The surface this nanobody covers is a helix and its neighbouring strand and loops on a HicA-family addiction module toxin from an unclassified Parcubacteria group organism.

Target sequence: MQPDIPSDCSQKRFLKACKKAGLIIDYYGGKGSHAKAIDPKTNQFITVQNKLHRIIIKEKIKILNAWGYIISL

Starting nanobody: QVQLQESGGGLVQAGSSLRLACAATGSIFGLSQMGWYRQAPGKQRGMVAIITIRGIARYADSVKGRFTISRDNAKNTVYLQMNSLKPEDTATYYCHALRVREVGGRAKKYDYWGQGTQVTVSS

Structure prediction before any mutation:
Amino acid sequence: MQPDIPSDCSQKRFLKACKKAGLIIDYYGGKGSHAKAIDPKTNQFITVQNKLHRIIIKEKIKILNAWGYIISL
Amino acid sequence: QVQLQESGGGLVQAGSSLRLACAATGSIFGLSQMGWYRQAPGKQRGMVAIITIRGIARYADSVKGRFTISRDNAKNTVYLQMNSLKPEDTATYYCHALRVREVGGRAKKYDYWGQGTQVTVSS
């Protein structure tokens, strides 16, 4: 079960949670300041914006849960 | 051109075992949660077992301890070992693949189903 989802979340907080869950973080300074959280098992990734609102957090977590990751923010 | 092909169904006596296999074509297997679902006549299709990309399995309560799901990523194949079969397990068993990716900032689901294999358990 996923913990309660905050109304917003910084990129730094979201990436920290992703790294703790086992994703590889790729900071992406040349393309609109989006970072990537990469699944090392498949090389699939999500993008992580500078600030994430609740709807976007839900979408990212939905994807990560489907890949088998549990995210604690 | 994604295809899922089930095999291993049949007619068996109660208490017997069967092993189902589902071979997936190519590129989606390693990106997908795999699963087995079943549907008896007059009932809705229900989850039997799923296994994540990372190999974590989950089961319906009615099959826990009797059924085991596994995946062989080198062969692009998922299995369902069914032990101590009961007449209540009689159903068409369907292989399922679920891939979820990010498209335009949103989760997009792609799911694929096999044609099903019949399992009939006589008393």
């Amino acid at each position: 079960m996923q913990p309660d989802i905050p109304s917003d979340c910084s990129q730094k907080r979201f990436l920290k949670a992703c790294k703790k869950a086992g994703l590889i973080i790729d900071y992406y300074g040349g393309k609109g300041s989006h970072a990537k959280a990469i699944d090392p098992k498949t090389n699939q990734f999500i993008t992580v914006q500078n600030k994430l609102h609740r709807i976007i957090i839900k979408e990212k977590i939905k994807i990560l849960n489907a890949w088998g990751y549990i995210i604690s923010l | 051109q994604v295809q899922l092909q089930e095999s291993g169904g049949g007619l068996v006596q109660a208490g017997s075992s069967l092993r189902l296999a589902c071979a997936a074509t190519g590129s989606i297997f390693g990106l997908s949660q795999m699963g087995w679902y079943r549907q008896a006549p007059g009932k809705q299709r229900g989850m039997v077992a799923i296994i994540t990309i990372r190999g974590i399995a989950r089961y319906a309560d009615s099959v826990k301890g009797r059924f085991t799901i596994s995946r062989d990523n080198a062969k692009n194949t998922v299995y369902l070992q069914m032990n101590s079969l009961k007449p209540e397990d009689t159903a068409t068993y369907y292989c399922h693949a679920l891939r979820v990716r990010e498209v335009g900032g949103r989760a997009k689901k792609y799911d694929y189903w096999g044609q099903g294999t019949q399992v009939t358990v006589s008393s």

Numbering runs sequentially along each chain, without an antibody scheme. Initially, the binder's CDR3 loop sets Val100, Glu102 and Ala107 around target Ile63, while CDR1 meets target Thr42 and Gln44, and CDR2 meets target Trp67 to Tyr69. Every structure and binding effect here is computed rather than measured. Each round starts from the best design so far, called the reference.

## Round 1

If R54N/V100W/R106S were the only difference from the starting design, would binding remain the same?

Prediction: No, it would decrease sharply.

Binder Val100 sits against target Ile63 and Ala66, where tryptophan may be too bulky. The variant has no reliable placement, however, and any of the replacements could contribute.

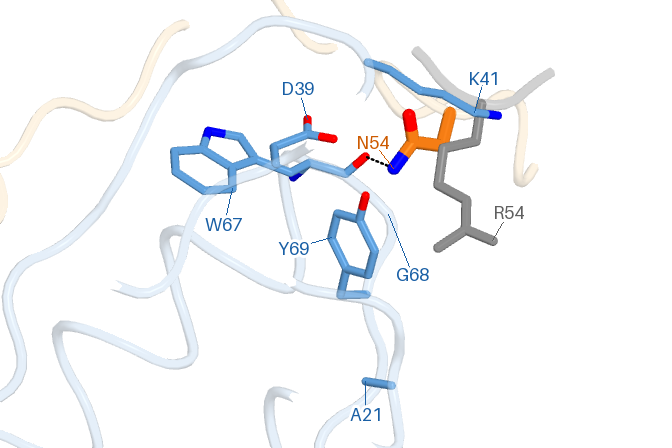
R54N near target Trp67, Gly68 and Tyr69, with the old side chain gray, the new one orange and target residues blue. In every panel, a dashed line is a polar contact in that particular model; some don't hold up in repeat predictions, and the text doesn't count them.

## Round 2

Suppose someone swaps in I53W/V100L/A107N. Would that be an upgrade for binding?

Prediction: No, a large downgrade.

Binder Ile53 rests on target Trp67, and binder Val100 and Ala107 lie against the helix. Enlarging them together may crowd the interface, though no dependable complex emerges to show it.

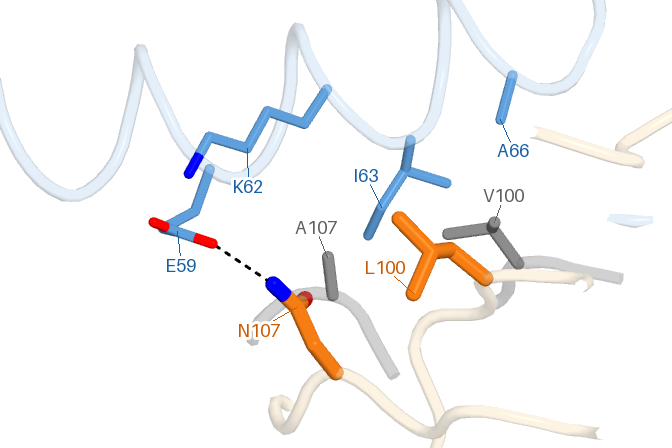
V100L/A107N beside target Glu59, Lys62, Ile63 and Ala66.

## Round 3

Does binding get worse or better with G30A/I56V/G105D?

Prediction: Better, most likely.

Binder Gly105 only grazes target Glu59, whereas Asp105 hydrogen-bonds to Gln49, leans on Ile56 and forms a salt bridge with Lys60. Binder Arg106 also settles against Glu59. The other replacements add no contacts, so the aspartate is the likeliest contributor. This variant becomes the reference.

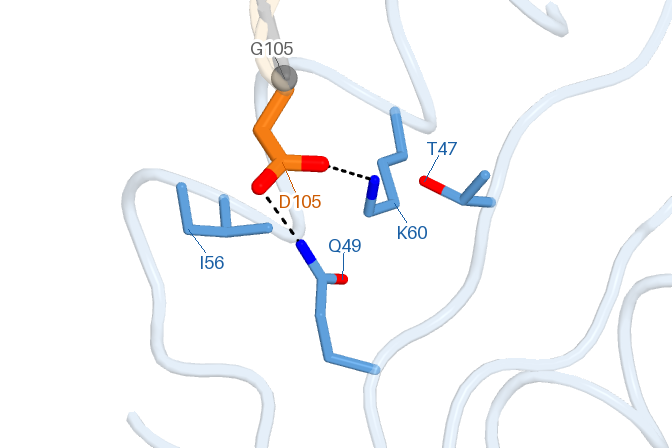
G105D among target Thr47, Gln49, Ile56 and Lys60.

## Round 4

With A30G/S32P as the only difference, would binding remain the same?

Prediction: No, it would fall steeply.

Binder Ala30 merely brushes target Thr42 and Ser32 has no lasting contact, so lost contacts explain little. Proline restricts the backbone and may reshape CDR1, but the variant's placement is uncertain.

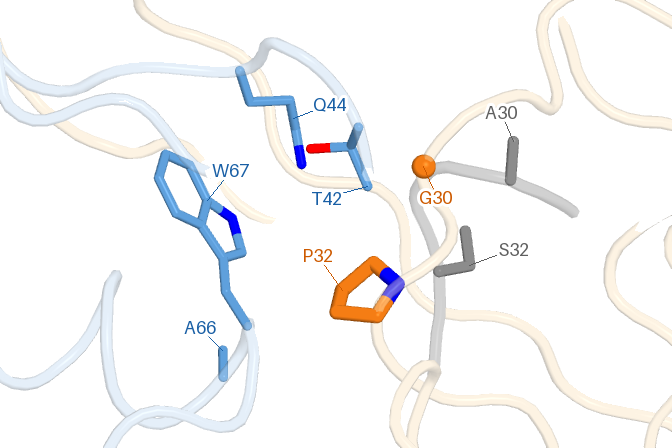
A30G/S32P laid onto the reference pose, near target Thr42, Gln44 and Trp67.

## Round 5

Would swapping in I28T/A30G be an upgrade?

Prediction: No, more of a wash.

Binder position 28 still makes no steady contact, and position 30 still brushes target Thr42. Glycine's acceptability here points toward proline as the difficulty in round 4. The reference stays.

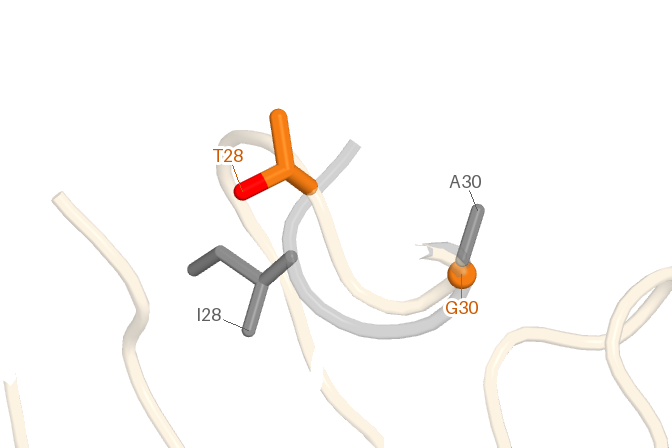
I28T/A30G, with no target residue close enough to draw.

## Round 6

Is binding worse or better with R106I/A107T?

Prediction: Much worse, most likely.

Binder Arg106 lies against target Glu59, while binder Ala107 makes a backbone hydrogen bond to Glu59 and nestles against Lys62 and Ile63. Side chains that branch near the backbone may disturb this close approach, although the variant cannot be placed reliably.

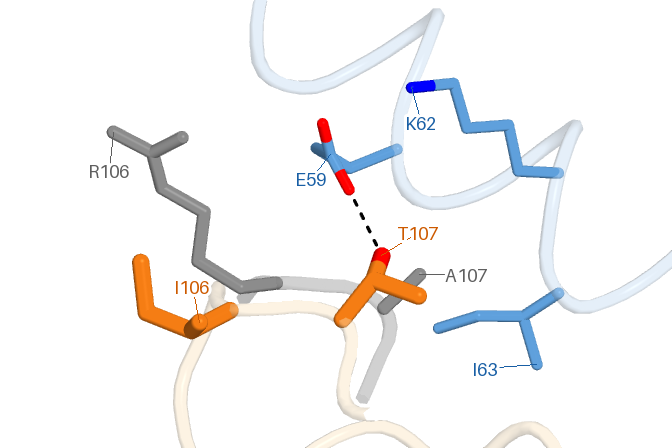
R106I/A107T beside target Glu59, Lys62 and Ile63.

## Round 7

If the reference carried R54F/E102V/R106K, would binding hold steady?

Prediction: No, it would decrease greatly.

Binder Glu102 hydrogen-bonds to target Thr47 and pairs with Lys60, neither of which a valine side chain can do. Binder Arg54's hydrogen bond to target Tyr69 is also at risk. No trustworthy pose separates these possibilities.

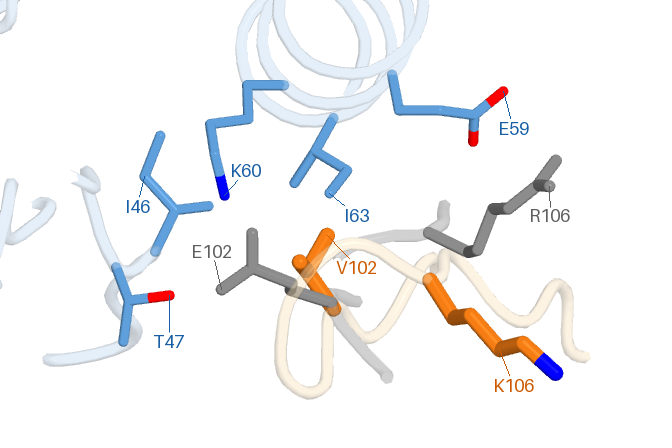
E102V/R106K laid onto the reference pose, near target Thr47, Glu59 and Lys60.

## Round 8

Suppose A30R/D105W goes in. Is that an upgrade?

Prediction: Yes, an upgrade.

Binder position 105 trades its polar links to target Gln49 and Lys60 for packing against Ile55, Ile56 and Glu59. Tryptophan's broad ring plausibly suits these hydrophobic isoleucines, while binder Arg30 only skims target Thr42. Both replacements enter the reference.

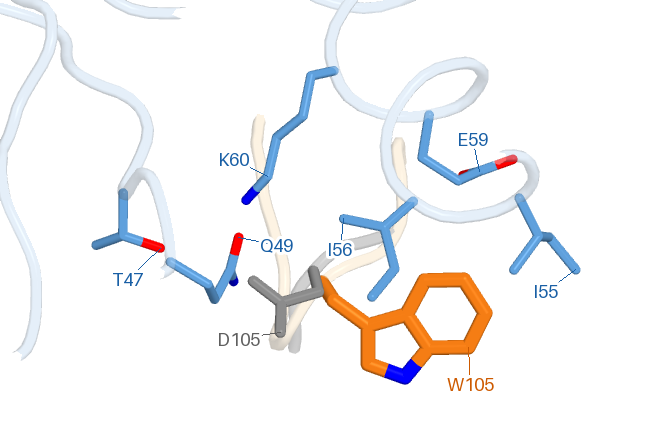
D105W near target Ile55, Ile56, Glu59 and Lys60.

## Round 9

Can you tell whether R30P/R54K/A107L makes binding worse or better?

Prediction: Far worse, most likely.

Leucine may overfill binder Ala107's place against the helix, and lysine may not reproduce binder Arg54's hydrogen bond to target Tyr69. Without a credible complex, both remain inferences.

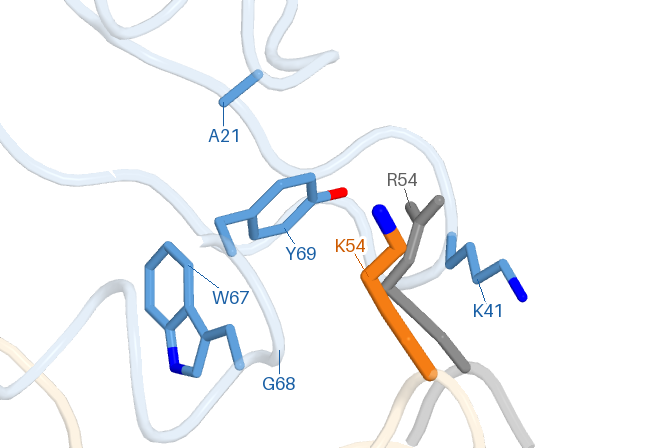
R54K near target Trp67, Gly68 and Tyr69.

## Round 10

Would binding remain the same with R30K/L31I/R54W?

Prediction: No, it would drop substantially.

Binder Trp54 gains contact with target Lys41 and a hydrogen bond to Trp67's backbone, but lacks arginine's bond to Tyr69. The CDR1 replacements keep their partners. The lost bond may matter, yet the contacts hardly explain so large a drop.

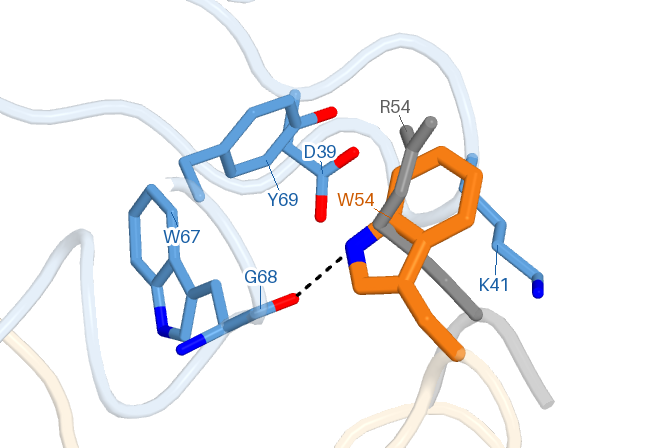
R54W among target Lys41, Trp67, Gly68 and Tyr69.

## Round 11

Would E102D/W105G/A107I be an upgrade?

Prediction: No, a severe downgrade.

The variant finds no convincing position. Binder Asp102 keeps its charge but may fall short of target Thr47 and Lys60, Gly105 has no ring to cover the isoleucines, and Ile107 may crowd the helix.

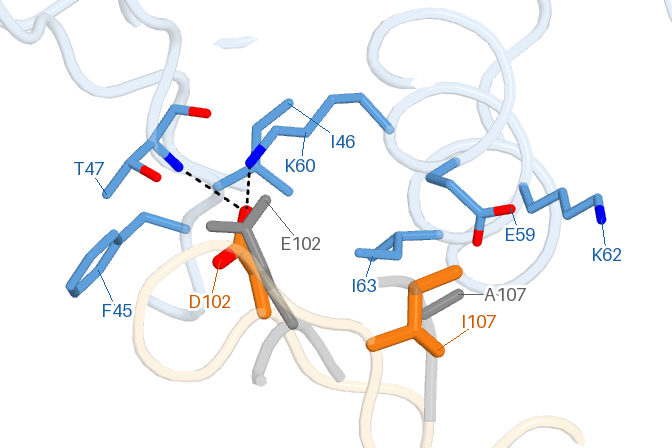
E102D/A107I near target Thr47, Lys60, Lys62 and Ile63.

## Round 12

Does S32A/W105D/Y110D leave binding worse or better?

Prediction: Most likely neither.

Binder Asp105 hydrogen-bonds to target Thr47 and regains the Lys60 salt bridge, perhaps offsetting the lost ring. Binder positions 32 and 110 make no steady contact, and Ile53 leaves target Thr42. Position 105 seems to accept either chemistry; the reference keeps tryptophan.

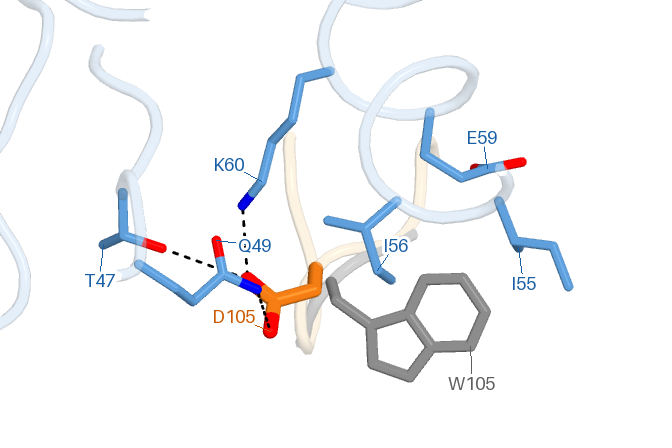
W105D near target Thr47, Ile55, Ile56 and Lys60.

## Round 13

If R30G/S32P were the only change, would binding remain the same?

Prediction: No, it would decrease sharply.

Binder Pro32 reaches target Ala66, and binder Arg54 gains a bond to the backbone of target Gly68. However, binder Leu31 loses target Thr42 and Gln44, and binder Ile53 also loses Thr42. Those losses apparently outweigh the gains.

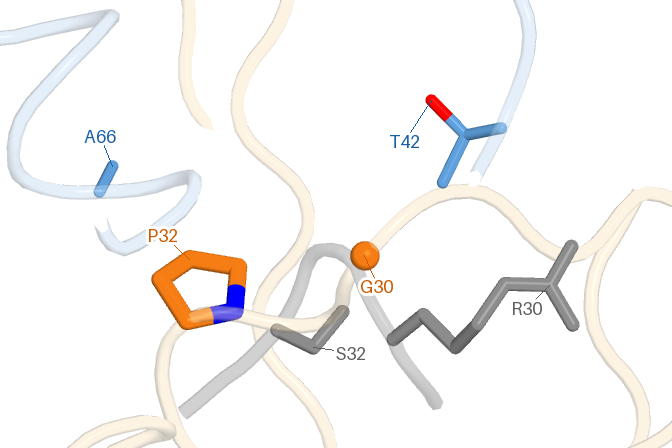
R30G/S32P near target Thr42 and Ala66, with the old binder laid onto the new pose.

## Round 14

Suppose someone introduces V100S/W105F. Would that upgrade binding?

Prediction: No, a major downgrade.

Small, polar serine is probably a poor substitute for binder Val100 against target Ile63 and Ala66. The smaller ring at binder position 105 may also cost packing, but the variant's pose is unresolved.

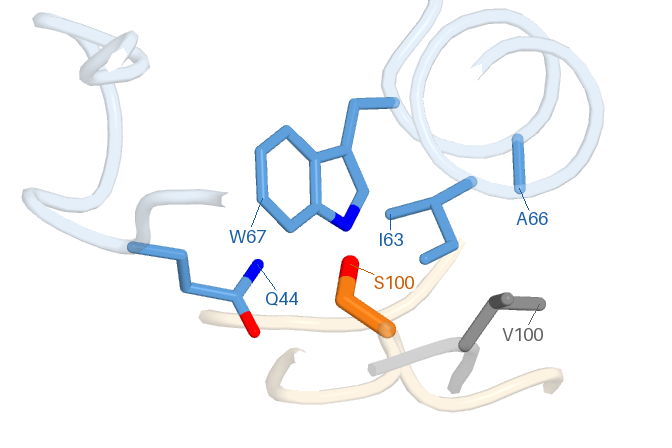
V100S laid onto the reference pose, beside target Ile63, Ala66 and Trp67.

## Round 15

Does binding get worse or better with E102Y/W105R/A107M?

Prediction: Much worse, most likely.

The binder loses Glu102's negative charge, gains a positive one near a lysine-bearing helix, and enlarges Ala107. Each could hurt, and no reliable arrangement shows which does.

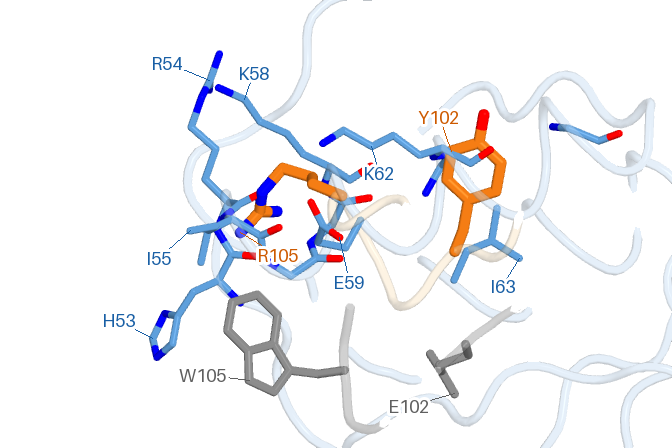
E102Y/W105R laid onto the reference pose, near target Ile55, Ile56, Glu59 and Ile63.

## Round 16

With R30G/S32P/R99N, would binding remain the same?

Prediction: No, it would increase.

Binder Asn99 hydrogen-bonds to target Gln44, which arginine scarcely reaches. Binder Gly30 forms a backbone-to-backbone hydrogen bond with target Thr42, and binder Pro32 rests on Thr42 and Trp67. Binder Leu31 loses its contacts, but Phe29 now meets target Asn43 and Gln44, and Ile53 meets target Lys41.

Only R99N separates this variant from round 13, so it makes the difference in this setting, perhaps by leaving CDR1 room to settle. All three replacements enter the reference.

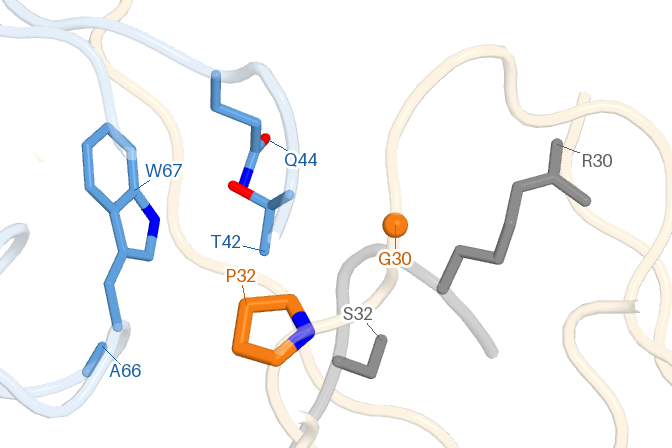
R30G/S32P among target Thr42, Gln44, Ala66 and Trp67.

## Round 17

Would swapping in G30S/L98K/N99S be an upgrade?

Prediction: No, a large downgrade.

Binder Ser99 loses target Gln44, and binder Lys98 makes no steady contact. Binder Ser30 exchanges target Thr42 for Asp39 and Trp67, while binder Pro32 slips to target Ala66, as in round 13. This suggests that the CDR1 arrangement comes undone. The reference stays.

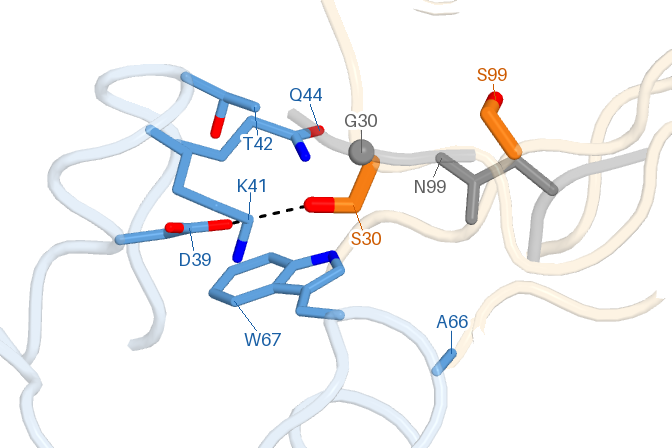
G30S/N99S near target Asp39, Thr42 and Gln44, with the old binder laid onto the new pose.

## What this target wants

The best design comes from round 16. It differs from the start by S32P/I56V/R99N/G105W and is predicted to bind far better, with a confidently modelled interface.

Final nanobody: QVQLQESGGGLVQAGSSLRLACAATGSIFGLPQMGWYRQAPGKQRGMVAIITIRGVARYADSVKGRFTISRDNAKNTVYLQMNSLKPEDTATYYCHALNVREVGWRAKKYDYWGQGTQVTVSS

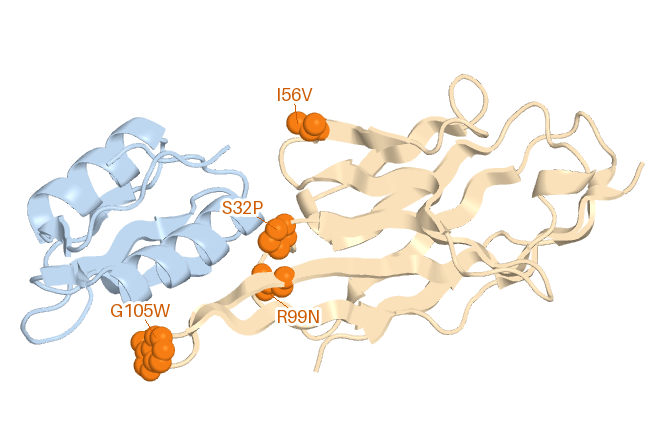
The whole final complex, with the target pale blue, the binder pale orange and side chains that differ from the start as orange spheres.

The predictions favor a CDR3 that fits closely against the helix: compact, hydrophobic Val100 on target Ile63 and Ala66, small Ala107 beside target Lys62, and Glu102 reaching target Thr47 and Lys60. Binder position 105 suits tryptophan over the target's isoleucines, with aspartate toward Lys60 a plausible alternative. In CDR2, they favor keeping Arg54 against target Tyr69.

Around target Thr42 and Gln44, they favor binder Gly30, Pro32 and Asn99 as a set; every variant with that proline but without the asparagine fares far worse. They also argue against adding bulk at binder position 107 or replacing Arg54, Val100 or Glu102, although those changes always come with others, so their individual costs remain inferred.